Reshaping a minibinder for an archaeal tRNA-specific adenosine deaminase

The target is a tRNA-specific adenosine deaminase from Archaea.

Target sequence: MRQITDKWEIEEAQRYLDLAADEALNSNCKKSPRGVIIINNDEIIGRGHNRAMNSLADKYCNPCIRENIKDNTQMDLCPAVHAEMMAILEAEKEKLPGSTMYHIKVKSNELVPSGKPSCSPCSKLISLSGIKELILWHDKGYFAYKSNELIGLSIDYFLKED

Starting binder sequence: QPELDPSVDDRAFVVFTAAEAKLDSGEKLTPEEVAEVERASEAMEPYFKLLQAELGEDDEDLNTSWDFFRPRRDRLRKRIAAAQ

Predicted starting complex, target first:
């Protein structure tokens, strides 16, 4: 993990995170809209947002059955496909090796800082896809995570949550 | 010998940001604004070469900065050409 400090790299991260935020507007999740953009050679090769099929959203998301559940527990109680998974499935597969993923949270049309790197299933898929880095916005700034460290960081985060 | 002038990098960042904001709003750049973008773009290559001489060709921070600058410059040049 490294913090992004170069002003040209920060501007690029901001630009792609803003595009990922636009993608998040398509989410049917009211609790935690998420957006993802995957970039290779200055080209968008994949995009995604968290979404449940409409019938599943009607049953489990309006209202959200996880509304009163601590955010980092019982993840199986959410019917939505994650933004990372959608973006990888939609991507130009041959362009995934060496690419960069940008992920952002949105709430009420405002960007929200991430508190954790990624969920464990998404971390495994990102690692296997050949994506080089994941870019996140935290309270302290923009961070680049190597795809090969995400699984361990996701496990360590859950171990600290108790 | 030319000295390393960090204001070259800062000017390019400001000039590019202003030009992109104007294009994002749907406005065209004036010929003077186009010339300013090109002057800033051209100044960055000698600046980068001086930085390489100081830090070495394998410096990761230098290569990162240059690798993010070049695609942004190329995109801006294409946007300016398309807006003519």
């Amino acid at each position: 993990m490294r913090q992004i400090t170069d002003k040209w790299e920060i501007e690029e991260a901001q630009r792609y995170l803003d595009l990922a935020a636009d993608e998040a507007l398509n989410s049917n999740c009211k609790k935690s809209p998420r957006g993802v953009i995957i970039i290779n050679n200055d080209e968008i090769i994949g995009r995604g947002h968290n979404r449940a099929m409409n019938s599943l959203a009607d049953k489990y998301c309006n209202p959200c059955i996880r509304e009163n559940i601590k955010d980092n527990t019982q993840m199986d109680l959410c019917p939505a496909v994650h933004a990372e998974m959608m973006a990888i499935l939609e991507a130009e597969k041959e362009k995934l090796p060496g690419s960069t993923m940008y992920h952002i949270k949105v709430k009420s049309n405002e960007l929200v800082p991430s508190g954790k790197p990624s969920c464990s299933p998404c971390s495994k898929l990102i690692s296997l896809s050949g994506i080089k880095e994941l870019i996140l916005w935290h309270d302290k700034g923009y961070f680049a995570y190597k795809s090969n460290e995400l699984i361990g960081l996701s496990i360590d985060y859950f171990l600290k949550e108790d | 010998q030319p000295e390393l002038d960090p204001s070259v990098d800062d000017r390019a960042f400001v000039v590019f940001t202003a030009a992109e904001a104007k294009l994002d709003s749907g406005e065209k750049l004036t010929p003077e604004e186009v010339a300013e973008v090109e002057r800033a773009s051209e100044a960055m290559e000698p600046y980068f070469k001086l930085l390489q001489a100081e830090l070495g060709e394998d410096d990761e921070d230098l290569n990162t900065s240059w690798d993010f600058f070049r695609p942004r410059r190329d995109r801006l040049r294409k946007r300016i050409a398309a807006a003519q």

Nothing here is measured: every structure and every effect on binding is a model's prediction.

The first candidate is F69Y. The binder's Phe69, in helix 3, rests against the target's Trp8. For this variant, binding probably improves by a wide margin. Tyr69 keeps the contact, so the aromatic ring still seems useful, but no new hydrogen bond appears to explain the gain. F69Y is carried forward.

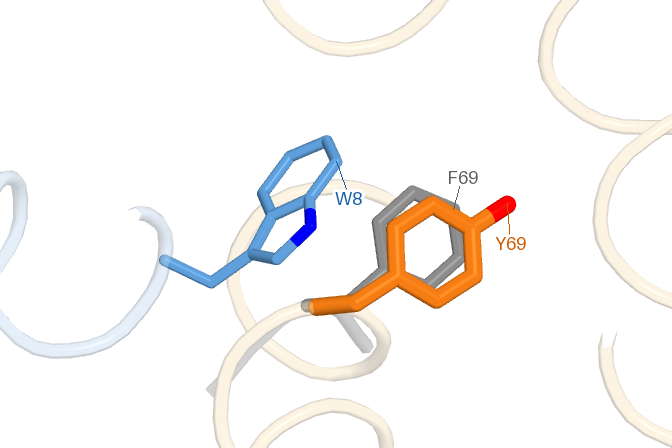
F69Y beside the target's Trp8, with the old side chain gray, the new one orange and target residues blue. Throughout, dashed lines are the polar contacts of just the one model drawn; the discussion ignores those that don't recur across predictions.

Next comes V14E, in binder helix 1, where Val14 has no lasting contact with the target. The predicted effect on binding is neutral. Glu14 also stays clear of the target, which probably explains why the added charge matters little. Elsewhere, the binder's Thr64 loses touch with the target's Asp6. Val14 stays.

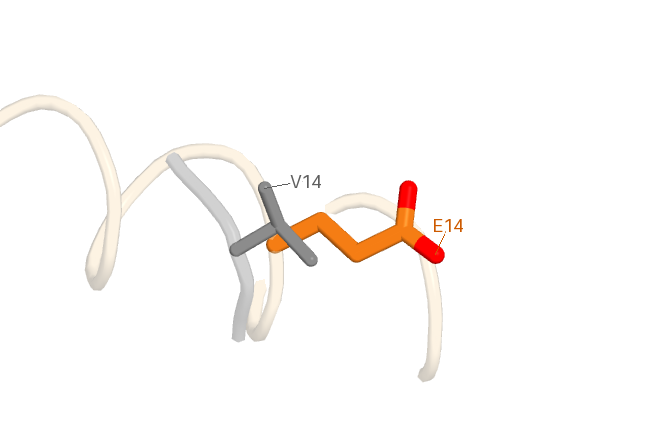
V14E, with no target residue near enough to draw.

E32G removes a side chain from binder helix 2 that makes no consistent target contact. Modelled engagement of the target persists essentially unchanged. Gly32 is likewise outside the interface. The binder's Thr64 again leaves the target's Asp6, and its Arg75 loses a salt bridge to the target's Glu12, with no evident cost. The replacement is not kept.

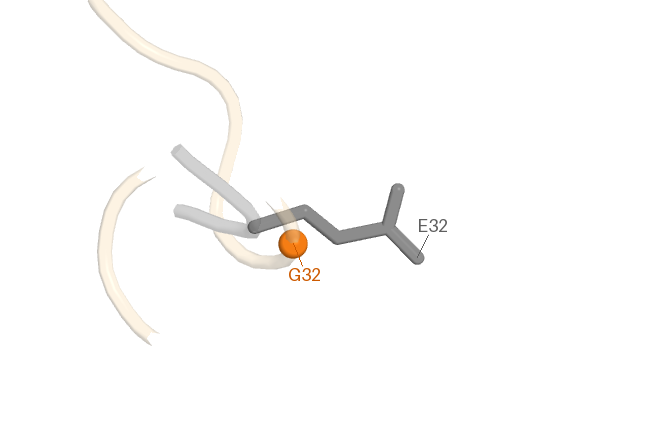
E32G, with no target residue within drawing range.

F13H+T64R alters two binder helices. Phe13 in helix 1 lies against the target's Lys7, Trp8 and Glu11, while Thr64 in helix 3 touches its Asp6. With this pair, the predicted association improves. His13 keeps the ring contacts and adds hydrogen bonds to Trp8 and Glu11. Arg64 reaches the target's Glu9 and Arg2, despite sharing the latter's charge. The binder's Asp9 and Asp10 lose their salt bridges to Lys7, and its Glu20 no longer sits close to the similarly charged Glu11. A polar ring and a longer, positive side chain could both suit this acidic surface, but the credit cannot be divided. Both join Tyr69 in the best design so far.

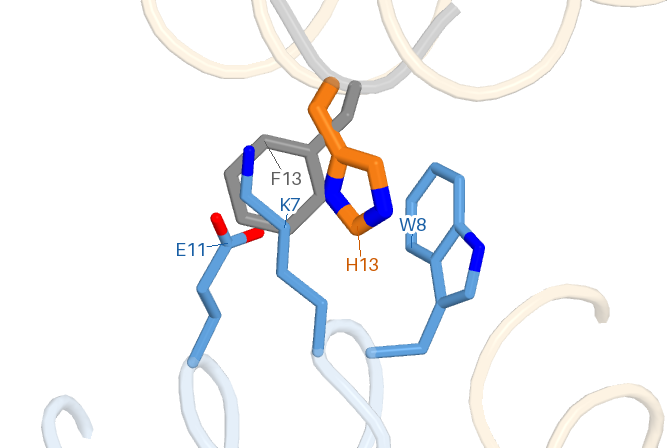
F13H with the target's Lys7, Trp8 and Glu11.

R64E reverses the charge of the binder arginine lying against the target's Arg2 and Glu9. Relative to the best design so far, it makes the predicted interaction much weaker, and the model cannot place the binder reliably. An acid might seem a good partner for Arg2, but the result suggests that complementing Glu9 matters more. Arg64 stays.

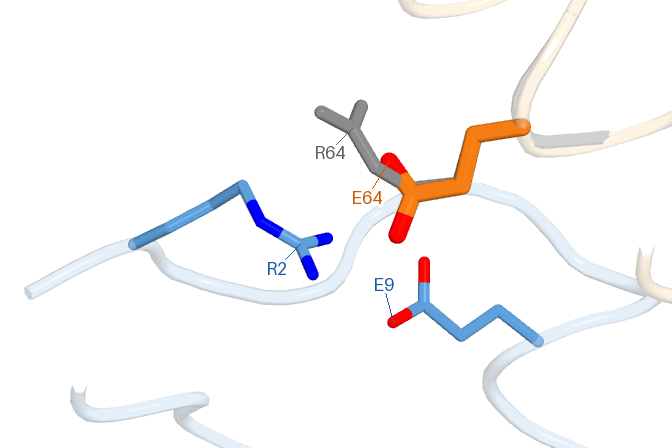
R64E, superimposed on the earlier design's pose, with the target's Arg2 and Glu9.

R64S+S65A shrinks two neighbors in binder helix 3: Arg64, which meets the target's Arg2 and Glu9, and Ser65, which hydrogen-bonds to its Asp6. For this variant, binding probably deteriorates sharply. No dependable bound arrangement emerges. Serine lacks arginine's reach and charge, and alanine has no hydroxyl to offer Asp6, so either loss could contribute. The pair is dropped.

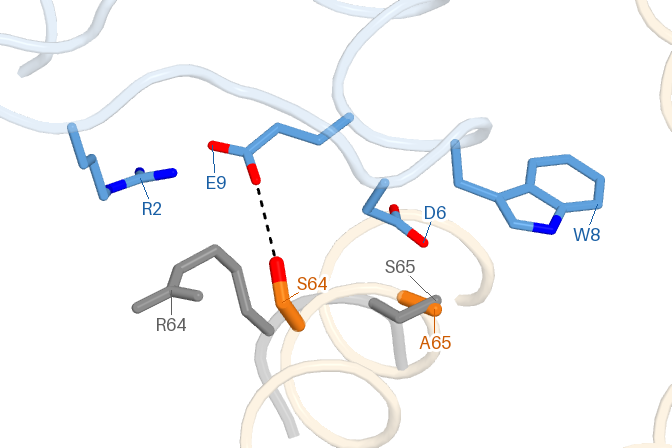
R64S+S65A with the target's Arg2, Asp6, Trp8 and Glu9.

R72E acts on helix 3, where the binder's Arg72 lies along the target's Trp8 and forms a salt bridge with its Glu11. The computed verdict on binding is strongly unfavorable, and the binder's position becomes uncertain. Arginine can both cover an aromatic ring and pair with an acid, whereas glutamate would probably cover less and repel Glu11. Arg72 is retained.

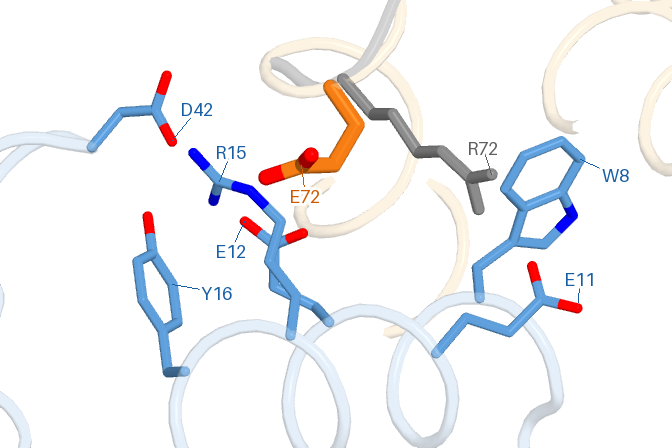
R72E, overlaid on the earlier design's pose, with target residues including Trp8, Glu11 and Glu12.

In A12V+F68M, the binder's Ala12 in helix 1 touches the target's Trp8, and Phe68 in helix 3 contacts Trp8, Glu9 and Glu12. Predicted engagement wanes markedly, leaving no trustworthy model of the complex. Branched valine may crowd the tryptophan, or flexible methionine may be a poor substitute for a flat ring. This candidate cannot separate the two, and neither is kept.

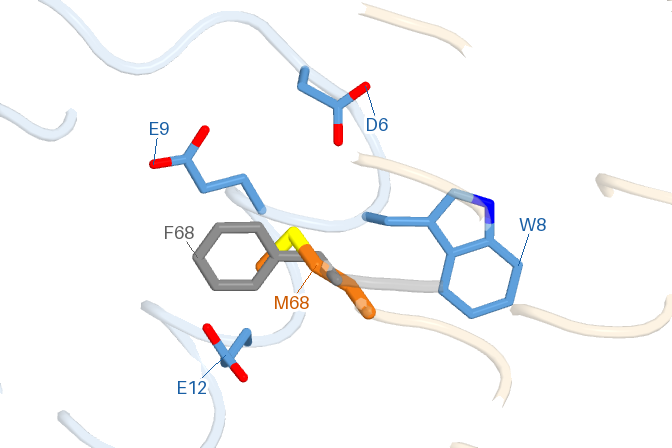
F68M with the target's Asp6, Trp8, Glu9 and Glu12.

R75E lies farther along binder helix 3. Arg75 forms salt bridges with the target's Glu12 and Asp42, close to its positive Arg15. With this replacement, the modelled association deteriorates severely, and no convincing placement is found. Repulsion from the two acids probably outweighs any attraction to Arg15. Arg75 remains.

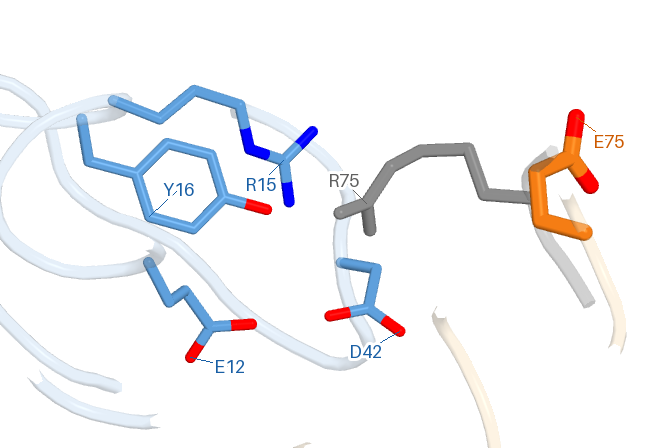
R75E with the target's Glu12, Arg15, Tyr16 and Asp42.

M44L exchanges one hydrophobic residue for another in binder helix 2, where Met44 leans on the target's Trp8. It makes the predicted interaction far weaker, with no settled binding geometry. Shorter, branched leucine may fail to follow the ring as methionine does, suggesting that shape matters here as well as hydrophobicity. Met44 stays.

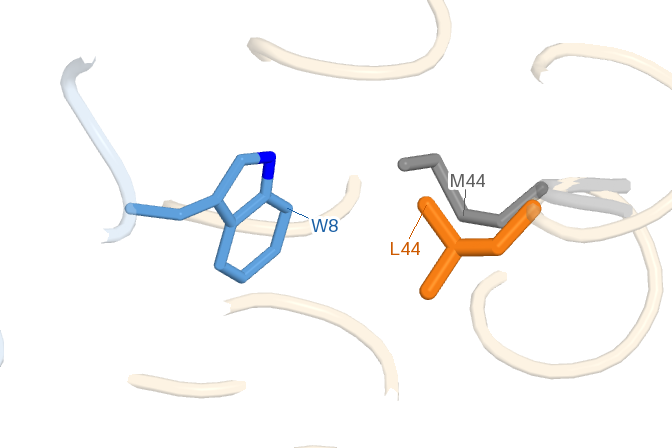
M44L, placed on the earlier design's pose, beside the target's Trp8.

H13M+S65W replaces two polar binder residues. His13 touches the target's Lys7 and hydrogen-bonds to Trp8 and Glu11, while Ser65 hydrogen-bonds to Asp6. Binding probably deteriorates greatly, and the model offers no reliable complex. Methionine cannot reproduce histidine's hydrogen bonds, and tryptophan may be too bulky for the serine's place, though neither is tested alone. Both are discarded.

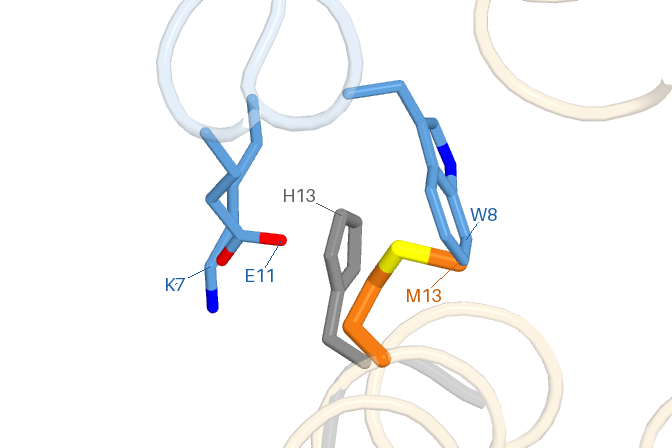
H13M, superimposed on the earlier design's pose, with the target's Lys7, Trp8 and Glu11.

R64S now appears by itself, removing the binder arginine beside the target's Arg2 and Glu9 while leaving Ser65 intact. The predicted effect is strongly unfavorable. Ser64 hydrogen-bonds to Glu9 but no longer reaches Arg2, so a small polar group apparently cannot stand in for a long, positive one. This loss could account for the R64S+S65A result, leaving the effect of S65A unknown. Arg64 is kept.

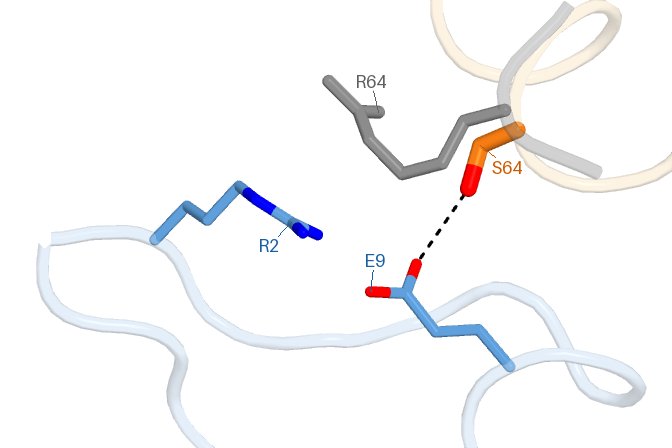
R64S with the target's Arg2 and Glu9.

P71R changes a proline in binder helix 3 that only grazes the target's Asp42. Computed engagement intensifies. Arg71 also just brushes Asp42, so direct contacts do not explain the gain. Removing proline, which lacks the backbone hydrogen bond donor a helix uses, may steady helix 3, or positive charge may help near the target's acids. P71R enters the best design so far.

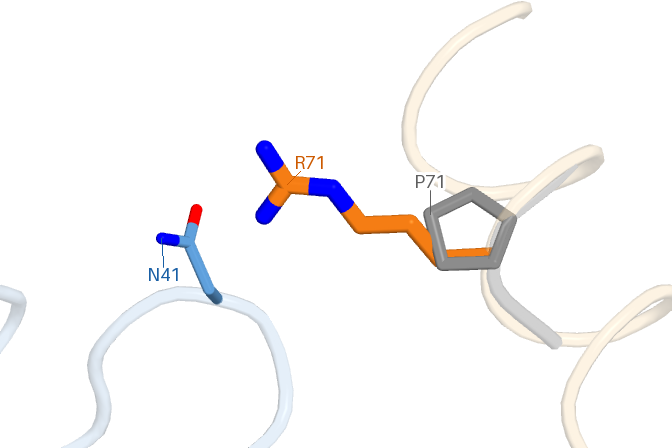
P71R near the target's Asn41.

R64D puts a short acid in place of the binder arginine that contacts the target's Arg2 and Glu9. The predicted association deteriorates steeply. Asp64 makes no persistent target contact, and a new salt bridge from the binder's Arg71 to the target's Glu12 does not compensate. As with glutamate and serine, the likely cause is the loss of reach and positive charge beside Glu9. The replacement is rejected.

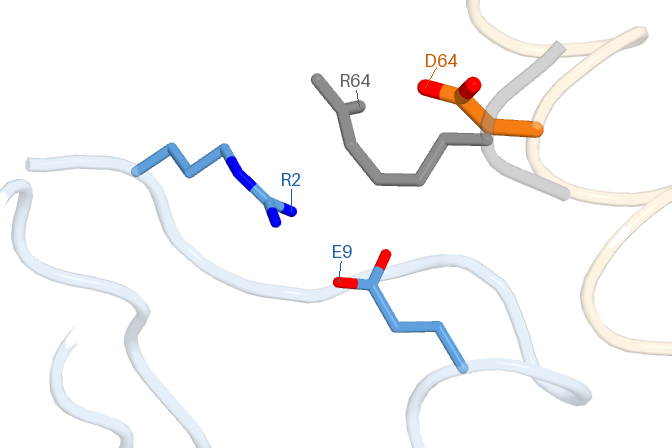
R64D with the target's Arg2 and Glu9.

R71K swaps one positive side chain for another where the binder's Arg71 skims the target's Asp42. The predicted interaction is neither stronger nor weaker. Lys71 makes the same marginal contact, which fits either a general charge effect or a benefit from removing proline. Arg71 stays.

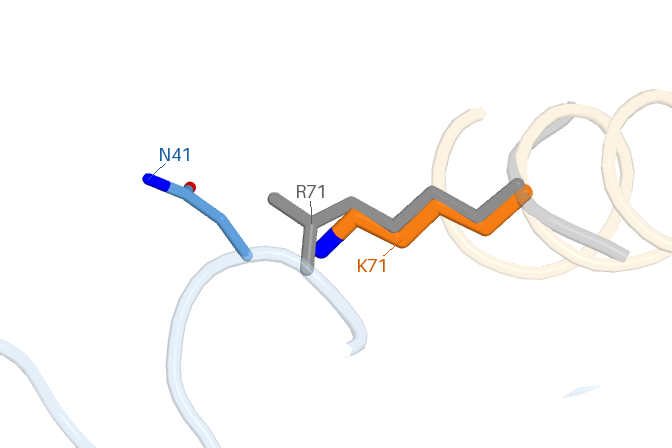
R71K near the target's Asn41.

The best design overall carries F13H+T64R+F69Y+P71R. It is predicted to bind far better than the starting design, with a confidently modelled interface.

Final binder sequence: QPELDPSVDDRAHVVFTAAEAKLDSGEKLTPEEVAEVERASEAMEPYFKLLQAELGEDDEDLNRSWDFYRRRRDRLRKRIAAAQ

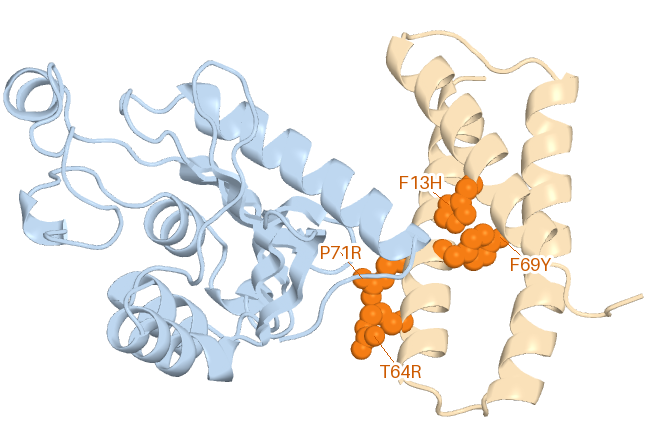
The whole final complex, with the target pale blue, the binder pale orange and side chains that differ from the start as orange spheres.

The predictions favor a binder that closely surrounds the target's Trp8. Binder residues Ala12, His13, Phe16, Met44, Phe68, Tyr69 and Arg72 enclose that ring, and Asp9 hydrogen-bonds to it. Tyrosine is preferred to phenylalanine at 69, and methionine to leucine at 44. Small Ala12, aromatic Phe68 and the hydrogen-bonding His13 and Ser65 are worth preserving, although the evidence for each comes from paired replacements.

Around that center, the predictions favor long, positive binder side chains facing the target's acids: Arg64 at Glu9, Arg72 at Glu11, and Arg75 at Glu12 and Asp42. At binder position 71, arginine and lysine serve about equally, while the replacements tried at 14 and 32 make little difference. The things to avoid are acids at 64, 72 or 75, even where a target arginine lies nearby, serine at 64, proline at 71, and the assumption that similar hydrophobic residues are interchangeable around Trp8.